# Mutating a nanobody against a DUF3764 domain-containing protein

Target, a DUF3764 domain-containing protein (possibly one domain of it): MAVTFVVNYEVKDFNIWKERFESNSENRDKAGIKATPYREIQDSNKVYVIGQAPSVEILQGMFGNPKFVELMKQAGVISEPNVVLLQNS

Starting nanobody: QVQLQESGGGLVQSGGSLRLSCAASRNAILLYAIGWYRQAPGNQRELVASIFSDGSTKYVDSVKGRFTISRDIAENTVYLQMNSLNPEDTAVYYCKGERAGIRGDYDYWGKGTQVTVSS

Predicted starting complex, target first:
């Protein structure tokens, strides 16, 4: 069952982060994950990613994976991500 | 900040069953591997079963076929179903959450729940 998600966190430098996010699109495609990055209008280093995954399990496997955590560190993420899973009511 | 609370322990006769619950904060099940550990008096705390963020599970050999770890994402709860209990299963059972994080690795422990199996 597909799931909609919202993830937000703080980054050191949005431009560096966005370049890394865009360069990782092939891995998201392989997992069936669609994701769109946003930034807060009043705080350009607060990032929100909104997207869809084929299942909760796929999304959990990504966010709980130490390799993905390391990629986030390398992209300049400096706060723990806040993850919200959404479904049609 | 992850918070974990165990419940469901108690006294049960040999051959009986108990179900332990580990209630976790909203984000813990999404980001954390959750495990059940146990500690009998005089022993080190030992792993019993784990459920990883992707839903996969692991068990120590002594509980395979008798214990089942599961989770309910909507309730933010991890369960340990314990069947065919014997006195050697007597221990304090703890749930533990662990993950790699942006600011370092995180480990959180619950306070534990006593399981006592009488002969």

Numbering runs sequentially along each chain, with no antibody scheme. All structures and binding effects are computed rather than measured, and may be mistaken.

The site spans the target's helical residues between V56 and K73, a loop from V77 to P81, and strand residues V83 and L85. At the start, the binder's CDR1, CDR2 and framework R71 gather around target Q60, while CDR3 covers target P66, V69 and the loop around E80. Each design is made from, and compared with, the best so far: the incumbent.

## CDR1 and the contacts around target Q60

N27I/L30M/D54S is computed to be strongly unfavorable. Binder L30 rests against target Q60 and L85, whereas binder N27 and D54 only graze the surface. The mutant has no reliable pose, so its contacts cannot show which mutation matters.

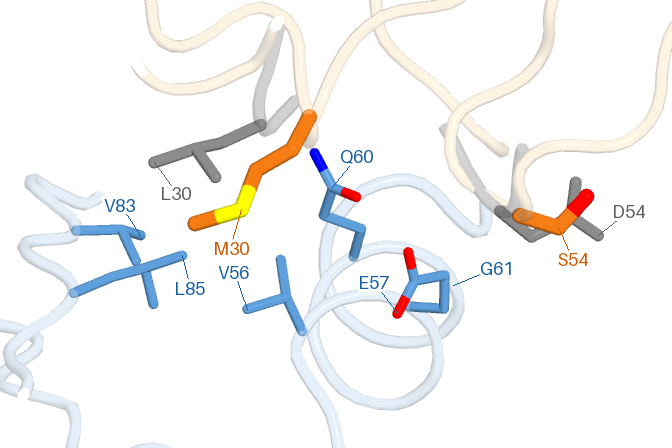
L30M and D54S laid onto the incumbent's pose near target E57, Q60 and L85, with old side chains gray, new ones orange and target residues blue. Each close-up shows one of several predicted models, with close polar atoms joined by dashes; some don't hold up in repeat predictions, and the text doesn't count them.

L30E/G101Q comes out far behind in the prediction. Glutamate puts a charge where leucine meets target L85, and glutamine adds bulk where glycine skims target V69, K73 and E80. Either could be costly, but no dependable complex emerges.

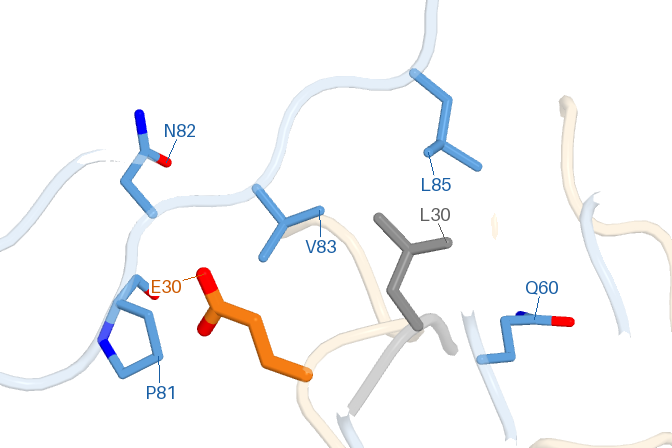
L30E overlaid on the incumbent's pose, beside target Q60, V83 and L85.

## CDR3 and the target's E80 loop

The calculation heavily disfavors L31P/I102F/Y106F, leaving its placement uncertain. In the incumbent, L31 touches target F63, I102 nestles against target M72 and V77 through E80, and Y106 hydrogen-bonds to target E80. Proline may distort CDR1, while the phenylalanines enlarge one side chain and strip the hydroxyl from another.

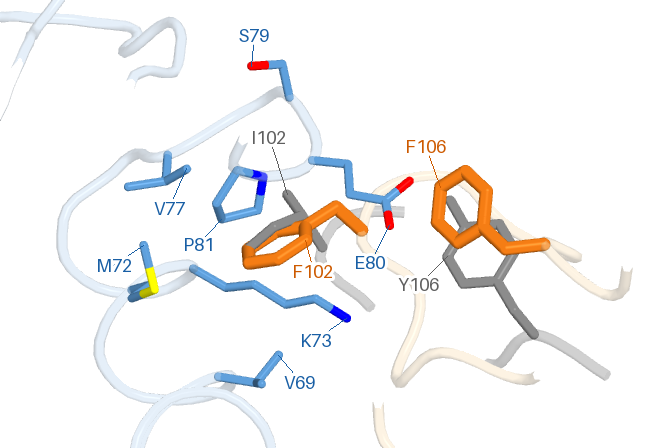
I102F and Y106F with target M72, V77, S79 and E80.

D54Q/A100Y/I102G is expected to reduce affinity sharply. Binder A100 originally lies against target P66 and V69, and glycine at 102 deletes the side chain that fits along the target loop. That deletion is a plausible cause, though there is no trustworthy pose to check.

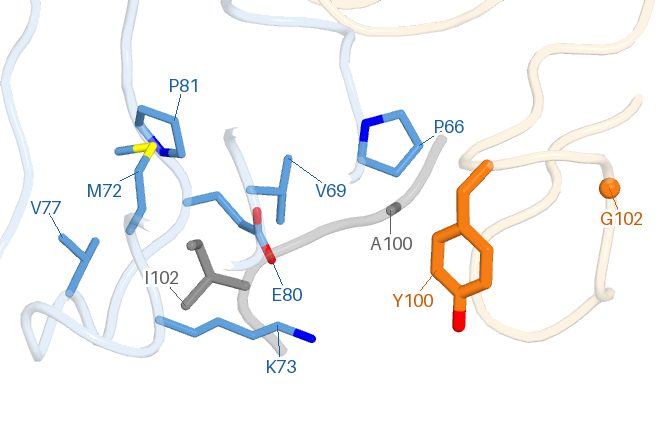
I102G and A100Y superimposed on the incumbent's pose, near target P66, V69, M72 and V77.

L31Q/D54I/R103Y is predicted to diminish binding greatly. It makes the binder's contact with target F63 polar and replaces binder R103, which hydrogen-bonds to target I78 and E80. The new arrangement is unresolved, and the mutations' effects cannot be separated.

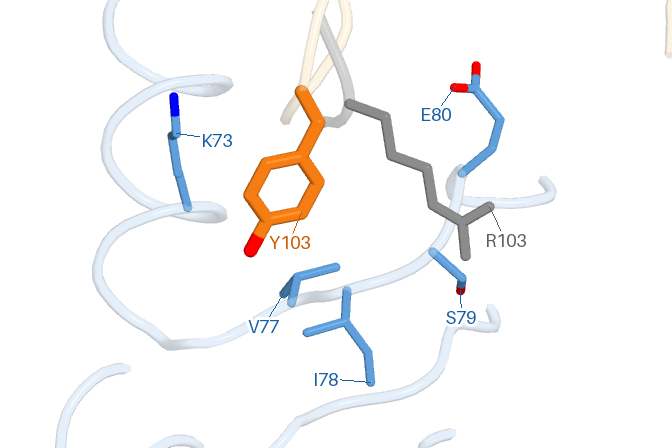
R103Y beside target I78, S79 and E80.

## CDR2 and the flanking binder loops

L30Q/S53R/G101K is strongly disfavored by the calculation, with no credible pose. The small binder S53 hydrogen-bonds to the backbone of target Q60, a residue that binder L30 also touches. Long cationic side chains at 53 and 101 may crowd the interface, and glutamine may suit target L85 less than leucine does.

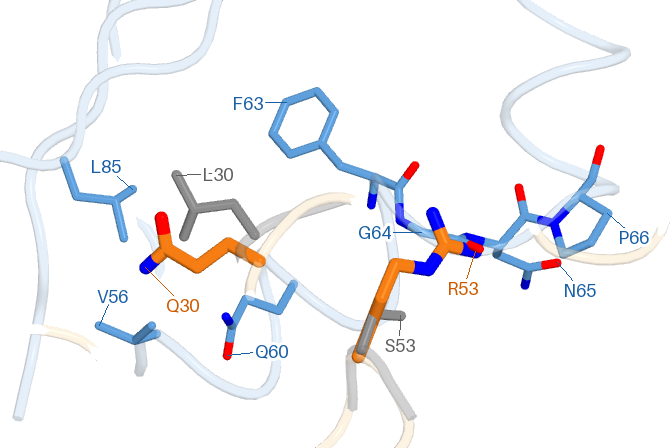
L30Q and S53R placed on the incumbent's pose, with target Q60, G64 and L85.

S53N alone leaves predicted binding about unchanged. Asparagine trades the hydrogen bond to target Q60 for packing against target G64, and binder N27 gains a hydrogen bond to the backbone of target V83. These changes may cancel, and the starting nanobody remains the incumbent.

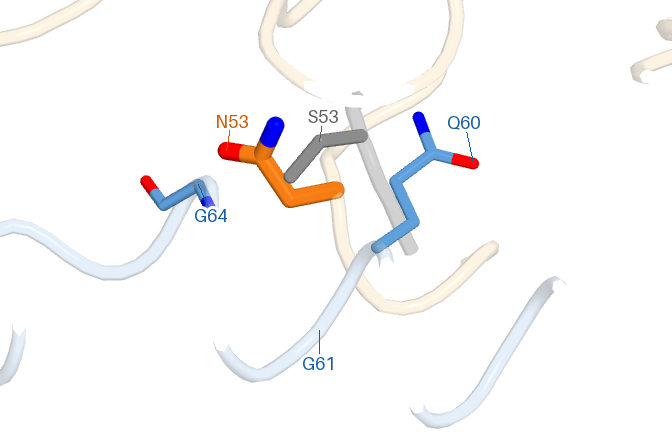
S53N next to target Q60, G61 and G64.

For L31S/I102E, the computed effect is very unfavorable. Serine shortens the side chain that meets target F63, and glutamate brings negative charge toward target E80. Lost hydrophobic contact and repulsion are reasonable guesses, in the absence of a settled pose.

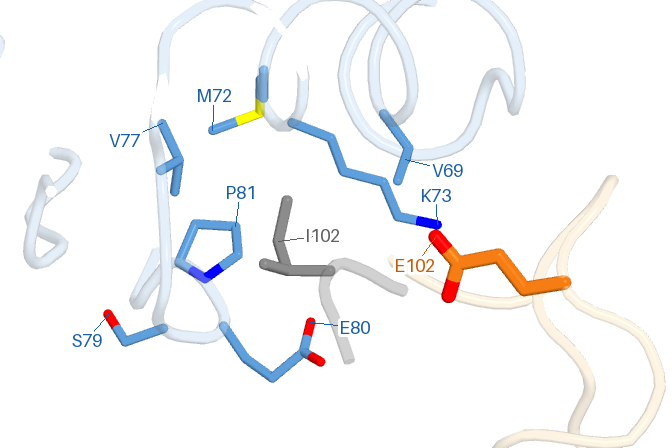
I102E laid onto the incumbent's pose among target M72, V77 and E80.

A28S/R103S falls far behind in the prediction and cannot be placed reliably. Binder A28 has no lasting contact, so suspicion leans toward the loss of binder R103, which bonds to the backbone of target I78. Neither mutation is tested alone.

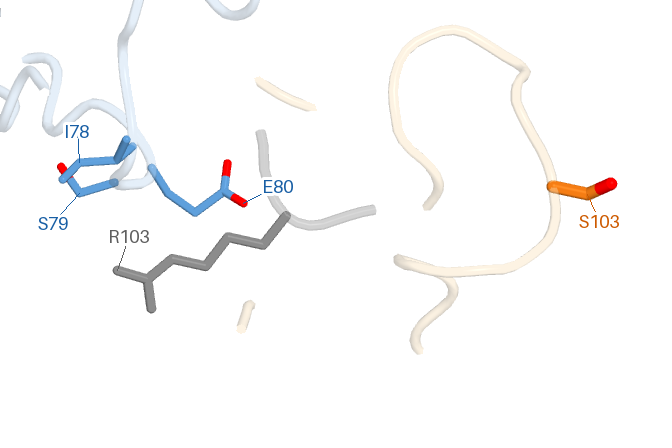
R103S overlaid on the incumbent's pose, by target I78, S79 and E80.

## CDR3 from target P66 to E80, and CDR1 along the strand

A100Y is expected to enhance affinity greatly, and this design becomes the incumbent. Tyrosine meets the same target residues as alanine, P66 and V69, probably covering more of their nonpolar surface. CDR1 also adjusts: N27 bonds to the backbone of target V83 and I29 settles against target L59 and Q60, while binder L30 and L31 lose their packing against target Q60 and F63, respectively. The earlier result for D54Q/A100Y/I102G therefore likely reflects the accompanying mutations.

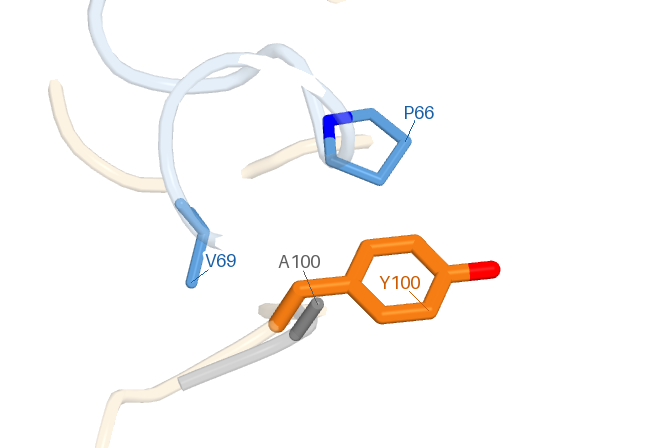
A100Y with target P66 and V69.

With Y100 carried forward, I102L/R103K is computed to be highly unfavorable. Leucine keeps the backbone hydrogen bond to target E80 but trades contact with target I78 for K73. Lysine loses arginine's hydrogen bonds to target I78 and E80. Preserving hydrophobicity and charge appears insufficient here, suggesting that shape matters.

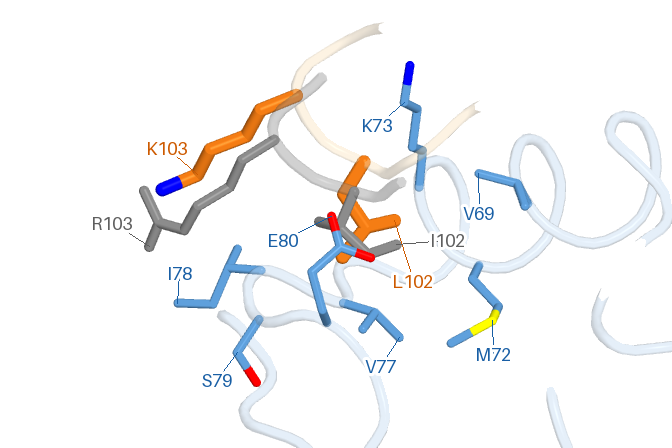
I102L and R103K against target K73, V77, I78 and E80.

The calculation strongly disfavors N27F/I29L. Phenylalanine gives up the hydrogen bond to target V83. Leucine retains its backbone bond to target Q60 but loses isoleucine's packing against target L59, Q60, F63 and V83. Binder L30 and L31 rearrange their contacts, apparently without making up the difference.

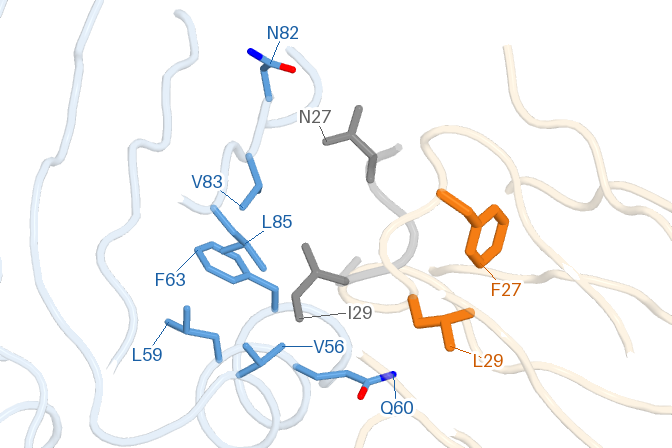
I29L and N27F near target L59, Q60, F63 and V83.

I102Y/G104Y/Y106W is predicted to diminish binding severely. Binder Y102 reaches target V69, M72 and P81 but leaves I78 and S79, and neither Y104 nor W106 of the binder holds a steady contact. The hydrogen bond from position 106 to target E80 disappears, as does packing by binder R99 there. A looser hold on this loop may explain the result.

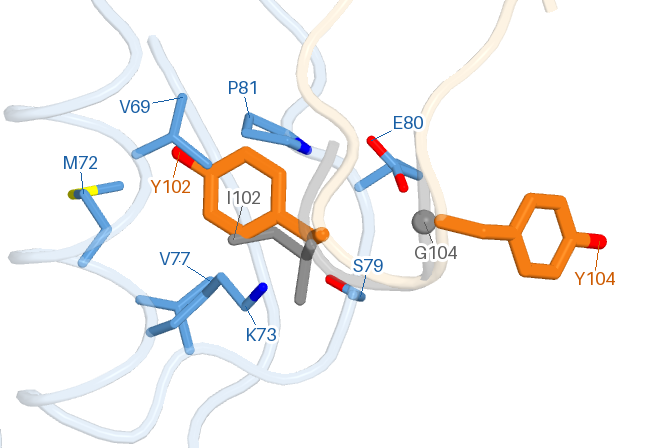
I102Y and G104Y with target V69, M72, K73 and E80.

## CDR1 and CDR2 from target Q60 to P66

A28I/F52L comes out ahead in the prediction, and both mutations join Y100 in the incumbent. Where alanine only brushes target Q60, binder I28 forms a backbone hydrogen bond, and binder R71 regains its bond to that glutamine. Position 52 has no steady contact before or after. The benefit may come from loop positioning, despite some lost packing at target P81 and V69, and cannot be assigned to either mutation.

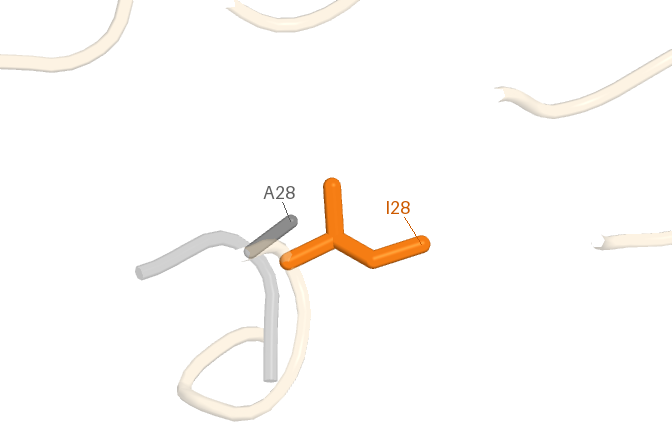
A28I, with no target residue near enough to be drawn.

S53W is computed to be unfavorable. Tryptophan spreads over target G61, G64, N65 and P66, but sacrifices serine's packing against target Q60 and a main-chain hydrogen bond with target G61. In this setting, the wider coverage seems not to repay those losses.

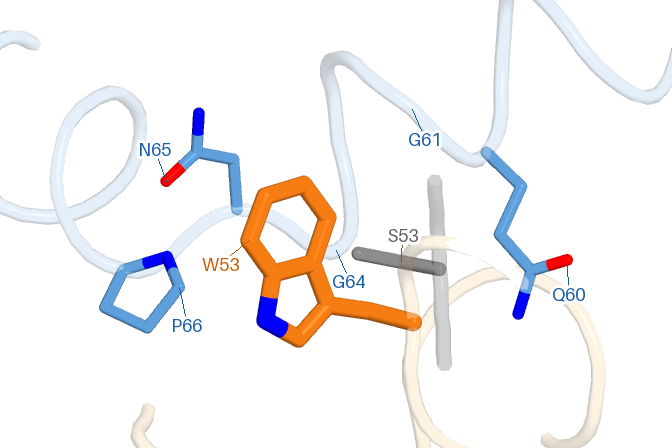
S53W alongside target Q60, G61, G64, N65 and P66.

L31F/S53W/Y100A is expected to reduce affinity. Binder F31 loses leucine's backbone hydrogen bond to target Q60, and W53 makes the same trade as before. Binder A100 touches target P66 and V69, but reverses a mutation that was strongly favored alone.

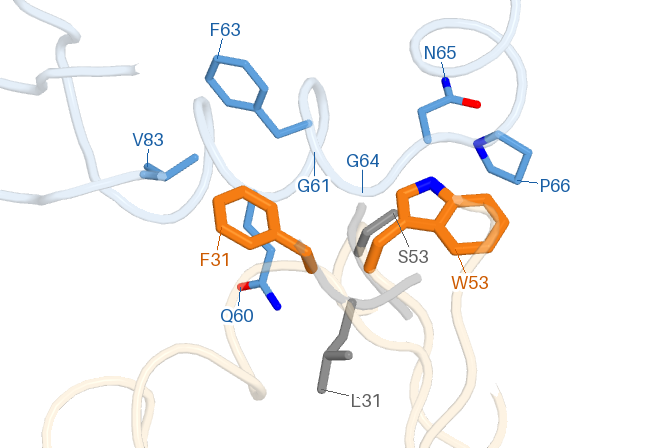
S53W and L31F near target Q60, F63, G64 and P66.

L30R/Y32K/S53W is predicted to boost binding and becomes the incumbent. Binder R30 leaves leucine's contact with target F63, forming a salt bridge to target E80 and a hydrogen bond to the backbone of target P81, while binder R99 loses its own bridge to E80. Binder K32 touches target P66 as tyrosine does, and W53 now reaches target Q60 too. Binder I29 gains a main-chain bond to target G64, and Y100 adds contact with target V69 and a hydrogen bond to target E70. Since S53W alone is disfavored, the gain presumably depends on its partners or on the combination.

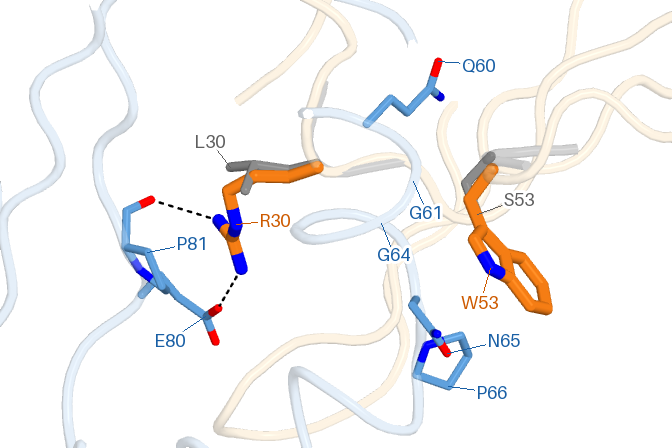
S53W and L30R with target Q60, G64, P66, E80 and P81.

L31E/G101R comes out far behind in the prediction. Neither new residue holds a contact, and the backbone bond from position 31 to target Q60 is gone. The binder shifts, losing hydrogen bonds to target G64 and E70 and its K32 contact with target P66. Arginine may not fit where glycine sits, though glutamate could also be responsible.

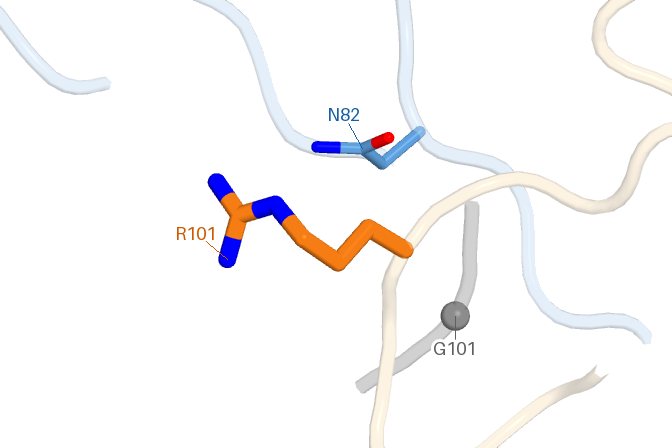
G101R near target N82, with the old binder laid onto the new pose.

## The whole interface

The best design carries A28I/L30R/Y32K/F52L/S53W/A100Y and comes out far ahead of the start in the prediction, with a confidently modelled interface.

Its sequence: QVQLQESGGGLVQSGGSLRLSCAASRNIIRLKAIGWYRQAPGNQRELVASILWDGSTKYVDSVKGRFTISRDIAENTVYLQMNSLNPEDTAVYYCKGERYGIRGDYDYWGKGTQVTVSS

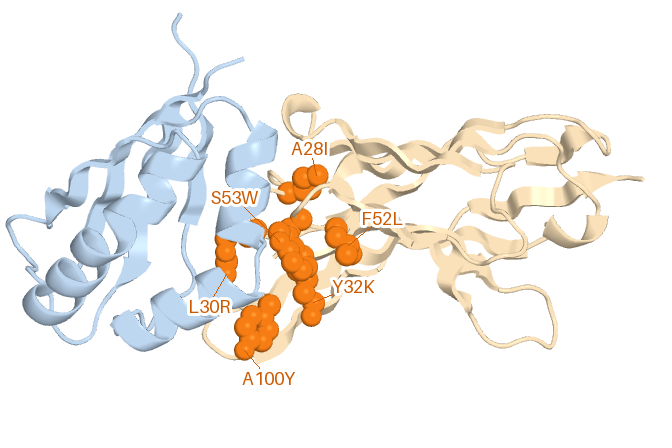
The final complex, with the target pale blue, the binder pale orange and side chains that differ from the start as orange spheres.

The predictions favor a binder that surrounds target Q60 with hydrogen bonds, from its R71 and the backbone at 28 and 31. Nearby, they favor isoleucine at 29 against target L59, F63, V83 and L85, and a small polar residue, N27, at the strand's backbone. The clearest single gain is tyrosine at 100 over target P66 and V69. Arginine at 30, reaching target E80, is favored together with lysine at 32 and tryptophan at 53.

Along the target's E80 loop, the predictions favor keeping the binder's branched I102 and its hydrogen-bonding R103 and Y106. They argue against S53W on its own, and against replacing binder L31, G101, I102, R103 or Y106, although those replacements are seen only in combination with other mutations.